# Antibody variants against Burkholderia thailandensis BTH_I0359

The target is protein BTH_I0359 from Burkholderia thailandensis.

Target sequence: MQMIYNSPNYCVVEFPPQDGHHAMNSGGYEIVDKNAQREIFIDGELAARFREHVKQLIQAEPSLDEVDEFLGQFDSLMTQPVVLH

Starting antibody Fv, numbered sequentially along each chain: VH: EVQLVQSGAEVKKPGESLKISCKGSGYDFPKALMAWVRQMPGKGLEWMGMIQPPILLIRYSPSFQGQVTISADKSITTAYLQWSSLKASDTAMYYCARFYNGKKTLESYWGQGTLVTVSS VL: DIVMTQTPLSSPVTLGQPASISCRSSQSLLKNDRSSLLSWLQQRPGQPPRLLIYKASNRASGVPDRFSGSGAGTDFTLKISRVEAEDVGVYYCMQNLTSPLTFGGGTKVEIK

A model of the two together, with the target as the first chain:
Amino acid sequence: MQMIYNSPNYCVVEFPPQDGHHAMNSGGYEIVDKNAQREIFIDGELAARFREHVKQLIQAEPSLDEVDEFLGQFDSLMTQPVVLH
Amino acid sequence: EVQLVQSGAEVKKPGESLKISCKGSGYDFPKALMAWVRQMPGKGLEWMGMIQPPILLIRYSPSFQGQVTISADKSITTAYLQWSSLKASDTAMYYCARFYNGKKTLESYWGQGTLVTVSS
Amino acid sequence: DIVMTQTPLSSPVTLGQPASISCRSSQSLLKNDRSSLLSWLQQRPGQPPRLLIYKASNRASGVPDRFSGSGAGTDFTLKISRVEAEDVGVYYCMQNLTSPLTFGGGTKVEIK
């Protein structure tokens, strides 16, 4: 797994595919709201759509505030407390 | 100016299907969550669920999971609420709302409502 | 689920007098940046809800300054400094900290 974005407010962790033989193992993304201490995990087709949308966002050369605004759309969808390690 | 325009009122019988819509318009329409809210006659507001249009991630309230289907078109400007088989208890006003998450957080814009009447 | 409790259920008010509405959440709505994810909505008779206050104390665009929100964590208050005829309606608090989003039961403000 690899942290691919980190701001004062959000981070995103990418989980690569484990075996590549199964759709459930296609990898995924963990989106963390640091201020709310909540997260959401997305995988499968949702992760593919997320990846494509992020590519388009990066092409526009966004500021940190613009990336945080996009990630903030997931706040109301988060139901999981951050797992501390 | 951001506006949410919902489809018109519906009068239906129990067992019929229905799909209602909520279309956003305005310059720079924000890529924001689309939520559906039910208001039964004379009652308060109930959150039914929401959809994140860019990736079409959906969350339902536990009370509505399996009772309705929320969807959106790929343009991210129109959201839908659908029943496969209406019940008389589905008689209510249905609002859509778009939550805009800016730096100041969670502003919202509300549609005008769609009255759904289900009676024999 | 976070339970939102509003009091009073009805608030009859003389024109020009203040009104005060309380909202209590079953869990803290406070984020680490010290904001509370609590909104106030107004629903005038026959109209859709309208955002009045977000993050407990910020007025939405176009909302008169006679409306103010206060509180943090679990206890919140909406105040109308001088009630006008157009302020008649039902007021709801709402939390957006976690799914499912939940509303208070509403407070009806009416002119006595």

Every structure and every effect on binding described here is computed rather than measured.

Step 1. Heavy-chain I55Y, in CDR-H2, comes out behind the starting design in the prediction. Ile55 rests against target Arg49, Phe50 and Phe74, and its backbone hydrogen-bonds to Arg49. The tyrosine variant cannot be placed reliably on the target, so its contacts are unknown, although the ring may be too large for this site. Ile55 stays.

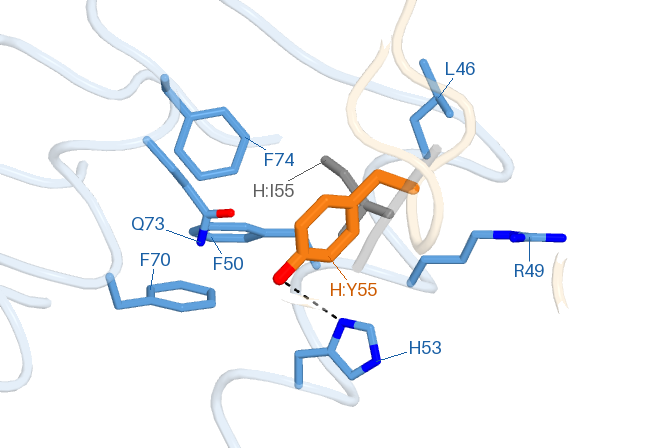
Heavy-chain I55Y near target Arg49, Phe50 and Phe74, with the old side chain in gray, the new one in orange and target residues in blue. These views use one predicted model apiece and draw its polar contacts as dashes; a bond that most other predictions lack is treated as absent in the text.

Step 2. Heavy-chain Q52K, also in CDR-H2, is expected to reduce affinity. Gln52 hydrogen-bonds to target Gln73 and lies against Phe74 and Leu77. The lysine variant yields no dependable binding geometry, so it is only an inference that a positive charge sits poorly beside these hydrophobic residues. The starting design remains the running best.

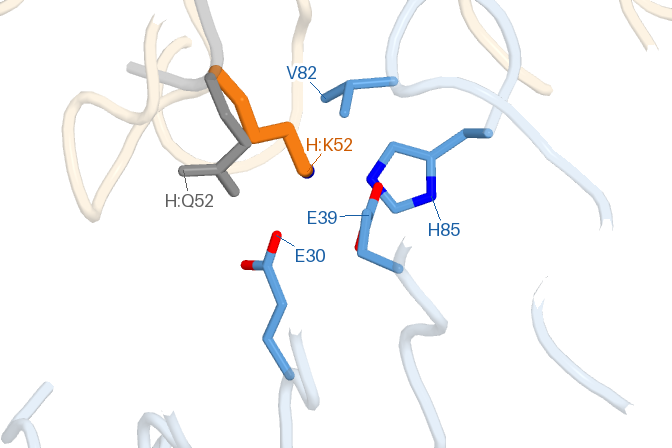
Heavy-chain Q52K, with the old binder laid onto the new pose and target Glu30, Glu39, Val82 and His85 drawn.

Step 3. Heavy-chain Q52Y brings a large predicted gain. Where glutamine hydrogen-bonds to target Gln73, tyrosine bonds to His53 and packs against His53, Gln73 and Phe74, giving up Leu77. Nearby, heavy-chain Pro30 meets target Leu57 and Phe70 and takes over from heavy-chain Lys31 in making a backbone hydrogen bond to Gln73. A ring with a polar tip plausibly suits this partly aromatic, partly polar surface. Tyr52 is carried forward.

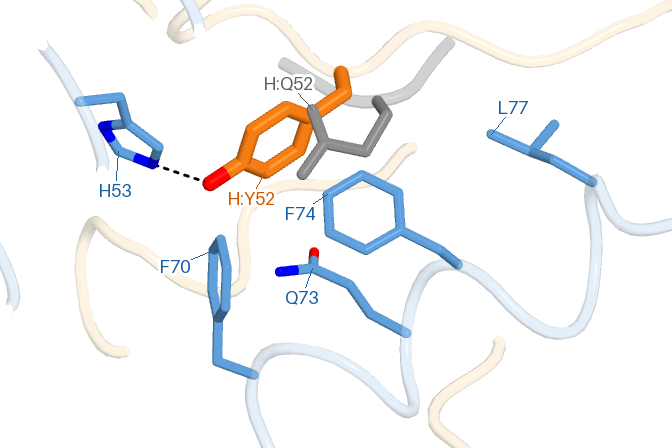
Heavy-chain Q52Y with target His53, Phe70, Gln73, Phe74 and Leu77.

Step 4. Heavy-chain I55Y, now alongside Tyr52, is predicted to bind far more weakly than the running best. Here Ile55 contacts target Arg49, Phe50 and His53, while the variant's placement is again too uncertain to interpret. Losses on both backgrounds suggest that this helical face prefers the smaller, branched side chain, which is retained.

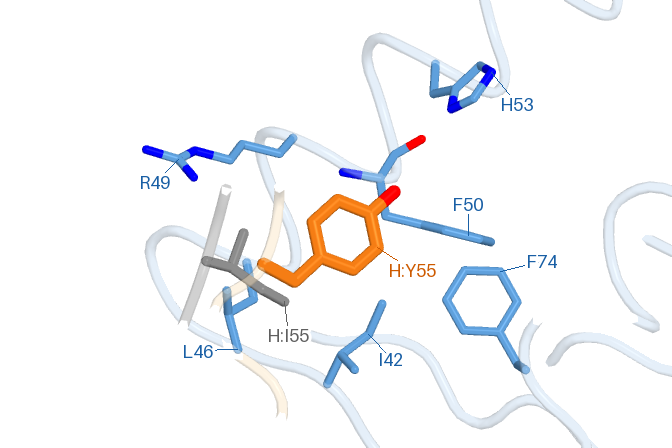
Heavy-chain I55Y, with the old binder superimposed on the new pose, near target Arg49, Phe50 and His53.

Step 5. Light-chain T98V, in CDR-L3, makes the antibody less likely to bind, by the model. Thr98 hydrogen-bonds to target Arg38, whereas valine only grazes Arg38 and Met78. Light-chain Leu97 also loses its packing, and light-chain Ser99 its backbone bond to Met78. Since valine resembles threonine in shape, the missing hydroxyl is the likely cause. Thr98 is kept.

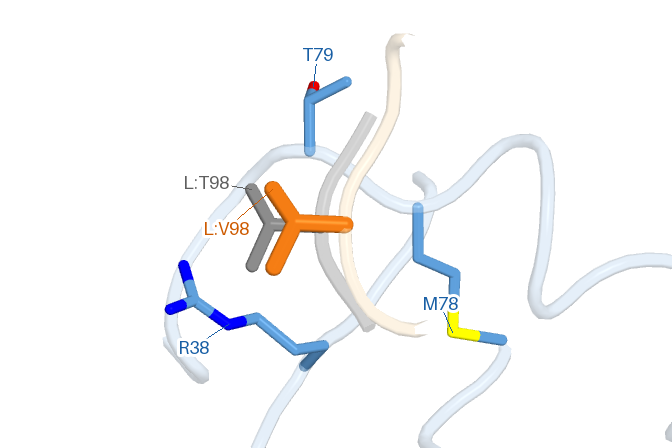
Light-chain T98V with target Arg38, Met78 and Thr79.

Step 6. Heavy-chain F29I, in CDR-H1, gives a predicted loss. Phe29 leans on target His53, but isoleucine finds no lasting contact, and neighboring heavy-chain Pro30 lets go of target Leu57, Phe70 and Gln73. The aromatic ring may help hold this loop in position. The replacement is dropped.

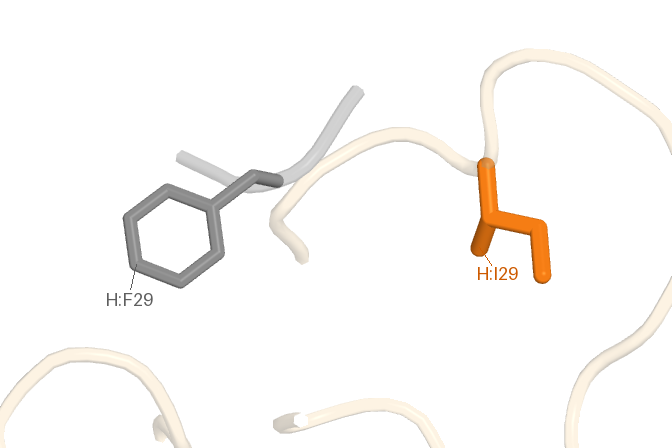
Heavy-chain F29I, with the old binder laid onto the new pose and no target residue close enough to draw.

Step 7. Light-chain N32Q, in CDR-L1, falls behind in the prediction. Both residues pack against target Asn35 and Gln37 and pair with the Asn35 backbone, but glutamine trades a hydrogen bond to the Lys34 backbone for one to Gln37. Heavy-chain Lys31 also loses a salt bridge to target Glu69. With other contacts gained, these shifts do not clearly explain the result. The running best is unchanged.

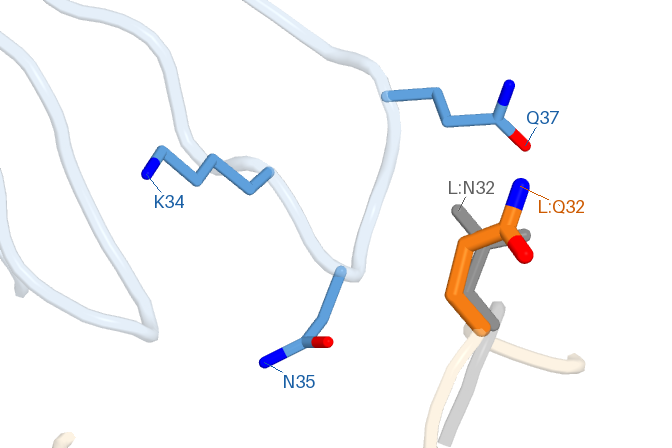
Light-chain N32Q with target Lys34, Asn35 and Gln37.

Step 8. Light-chain T98L is expected to lower affinity. Leucine reaches target Thr79 and Gln80 but cannot reproduce threonine's hydrogen bond to Arg38. Together with the valine result, this suggests that nonpolar packing is a poor substitute for a hydroxyl here. Threonine stays.

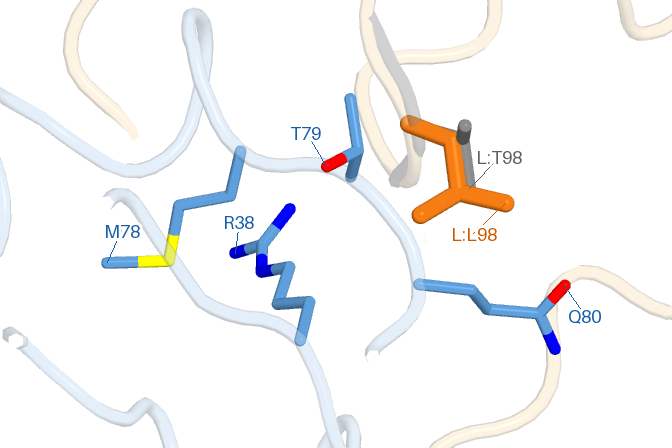
Light-chain T98L with target Arg38, Met78, Thr79 and Gln80.

Step 9. Light-chain K31V/N32K, in CDR-L1, comes out slightly ahead in the prediction. Val31 touches target Asn35 and Ala36, just as lysine does. Lys32 loses asparagine's bond to the target Lys34 backbone but keeps its other contacts, and its backbone adds a hydrogen bond to Asn35, as does that of light-chain Asp33. The loop may settle more closely around Asn35, though neither replacement can be credited alone. Both join the running best.

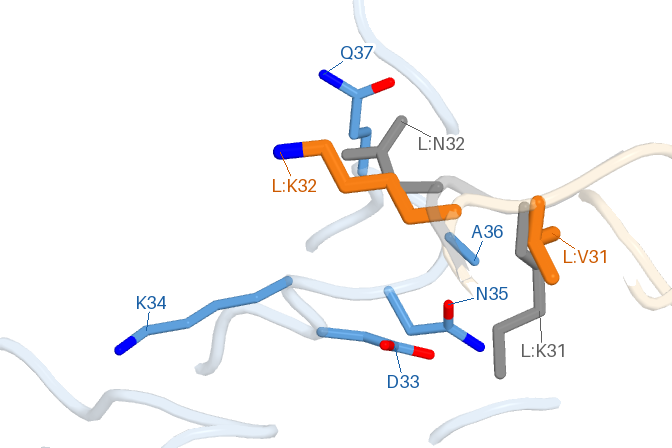
Light-chain K31V/N32K with target Asp33, Lys34, Asn35, Ala36 and Gln37.

Step 10. Heavy-chain L33M, in CDR-H1, is predicted to bind slightly more tightly. Methionine preserves leucine's contacts with target Gln73 and Leu77, extends to Phe74, and hydrogen-bonds to Gln73 through its backbone. Its longer, flexible side chain probably follows this largely hydrophobic patch more closely. Met33 is carried forward.

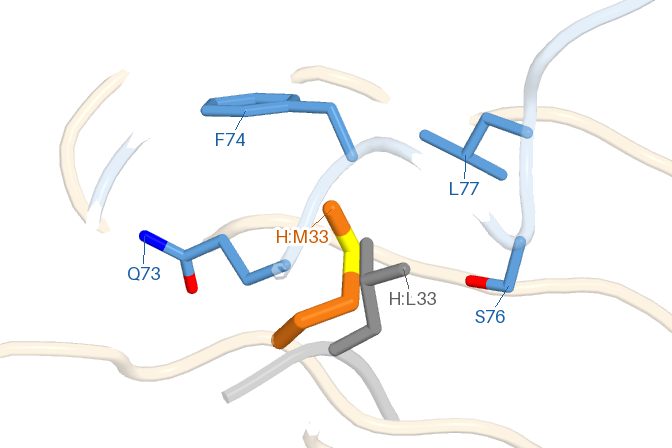
Heavy-chain L33M with target Gln73, Phe74, Ser76 and Leu77.

Step 11. Heavy-chain K103L, in CDR-H3, leaves predicted affinity about the same. Lys103 only brushes target Asp65 and Glu69, while leucine packs against both. Among other shifts, heavy-chain Tyr100 loses its hydrogen bond to Glu69. Nonpolar contact with acidic residues may offer little over a loosely held lysine, and the replacement is not adopted.

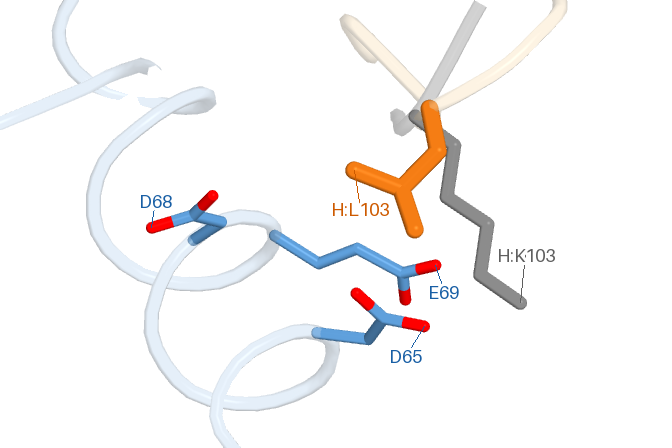
Heavy-chain K103L with target Asp65, Asp68 and Glu69.

Step 12. Heavy-chain M50T, in CDR-H2, comes out roughly level in the prediction. Met50 spans target Ser76 and Leu77, and the shorter threonine reaches only Leu77. The Ser76 contact may be dispensable, or gains elsewhere, such as a hydrogen bond from heavy-chain Tyr52 to target Gln73, may compensate. Met50 remains.

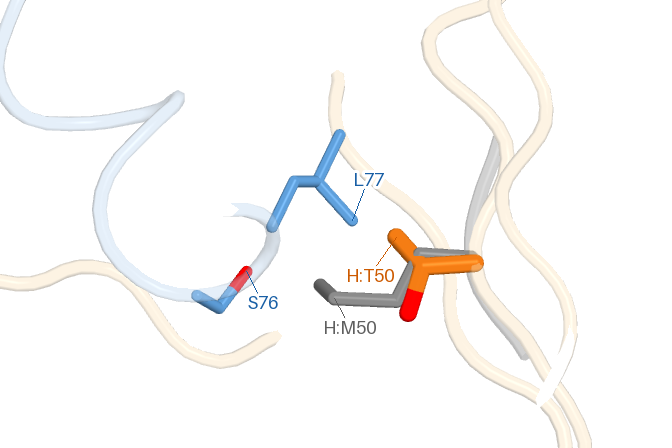
Heavy-chain M50T with target Ser76 and Leu77.

Step 13. Heavy-chain Y100F/K103L, in CDR-H3, is expected to make little difference to affinity. Phe100 keeps tyrosine's contact with target Gln73 but lacks its hydrogen bond to Glu69. Leu103 lies against target Asp65 and Asp68 in place of lysine's glancing contacts. The lost bond appears nonessential, although the replacements could offset each other. Neither is kept.

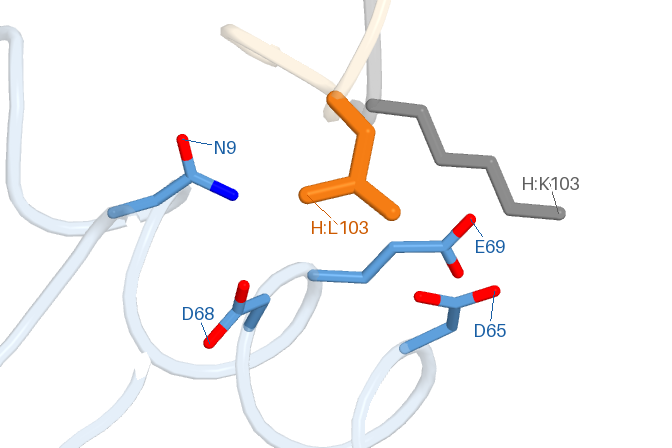
Heavy-chain K103L in step 13, with target Asn9, Asp65, Asp68 and Glu69.

Step 14. Heavy-chain F99L/K103L, also in CDR-H3, is about as likely to bind as the running best, by the model. Phe99 has no persistent target contact, and Leu99 merely skims Ser76. Leu103 engages target Asp65 and Glu69 more than lysine does, adding a backbone hydrogen bond to Glu69. However, heavy-chain Met33 loses target Phe74 and Leu77, and heavy-chain Glu107 approaches the like-charged Glu69, so the effects may cancel. The pair is set aside.

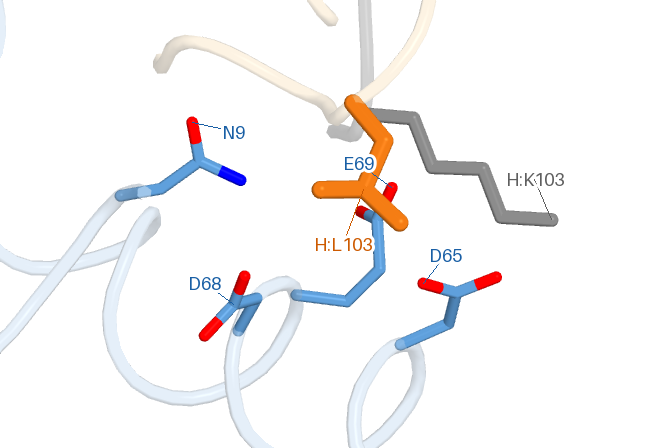
Heavy-chain K103L in step 14, with target Asn9, Asp65, Asp68 and Glu69.

The best design overall is that of step 10, combining heavy-chain L33M/Q52Y with light-chain K31V/N32K. It comes out far ahead of the start in the prediction, and its interface is modelled with moderate confidence.

Final sequence: VH: EVQLVQSGAEVKKPGESLKISCKGSGYDFPKAMMAWVRQMPGKGLEWMGMIYPPILLIRYSPSFQGQVTISADKSITTAYLQWSSLKASDTAMYYCARFYNGKKTLESYWGQGTLVTVSS VL: DIVMTQTPLSSPVTLGQPASISCRSSQSLLVKDRSSLLSWLQQRPGQPPRLLIYKASNRASGVPDRFSGSGAGTDFTLKISRVEAEDVGVYYCMQNLTSPLTFGGGTKVEIK

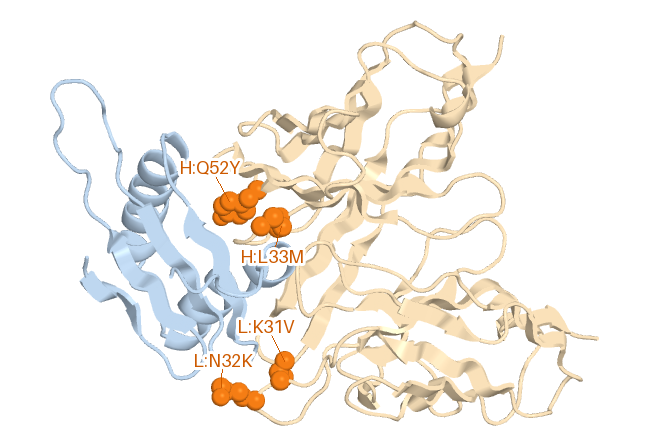
The whole final complex, with the target in pale blue, the binder in pale orange and side chains that differ from the start as orange spheres.

Against this target, the predictions favor a heavy chain that covers the helical surface around target His53, Gln73, Phe74 and Leu77 with aromatic and hydrophobic side chains. The strongest preference is for Tyr52, which both packs and hydrogen-bonds. Flexible Met33 adds a little, and branched Ile55 and aromatic Phe29 are worth preserving. Heavy-chain positions 50, 99, 100 and 103 tolerate the replacements tried, without benefit.

In the light chain, the predictions favor backbone hydrogen bonds from CDR-L1 to target Asn35, with a slight preference for the Val31 and Lys32 pair, and a small hydroxyl-bearing side chain at position 98 near target Arg38 and Met78. They argue against valine or leucine at light-chain 98, glutamine at light-chain 32, lysine at heavy-chain 52, isoleucine at heavy-chain 29 and, above all, tyrosine at heavy-chain 55.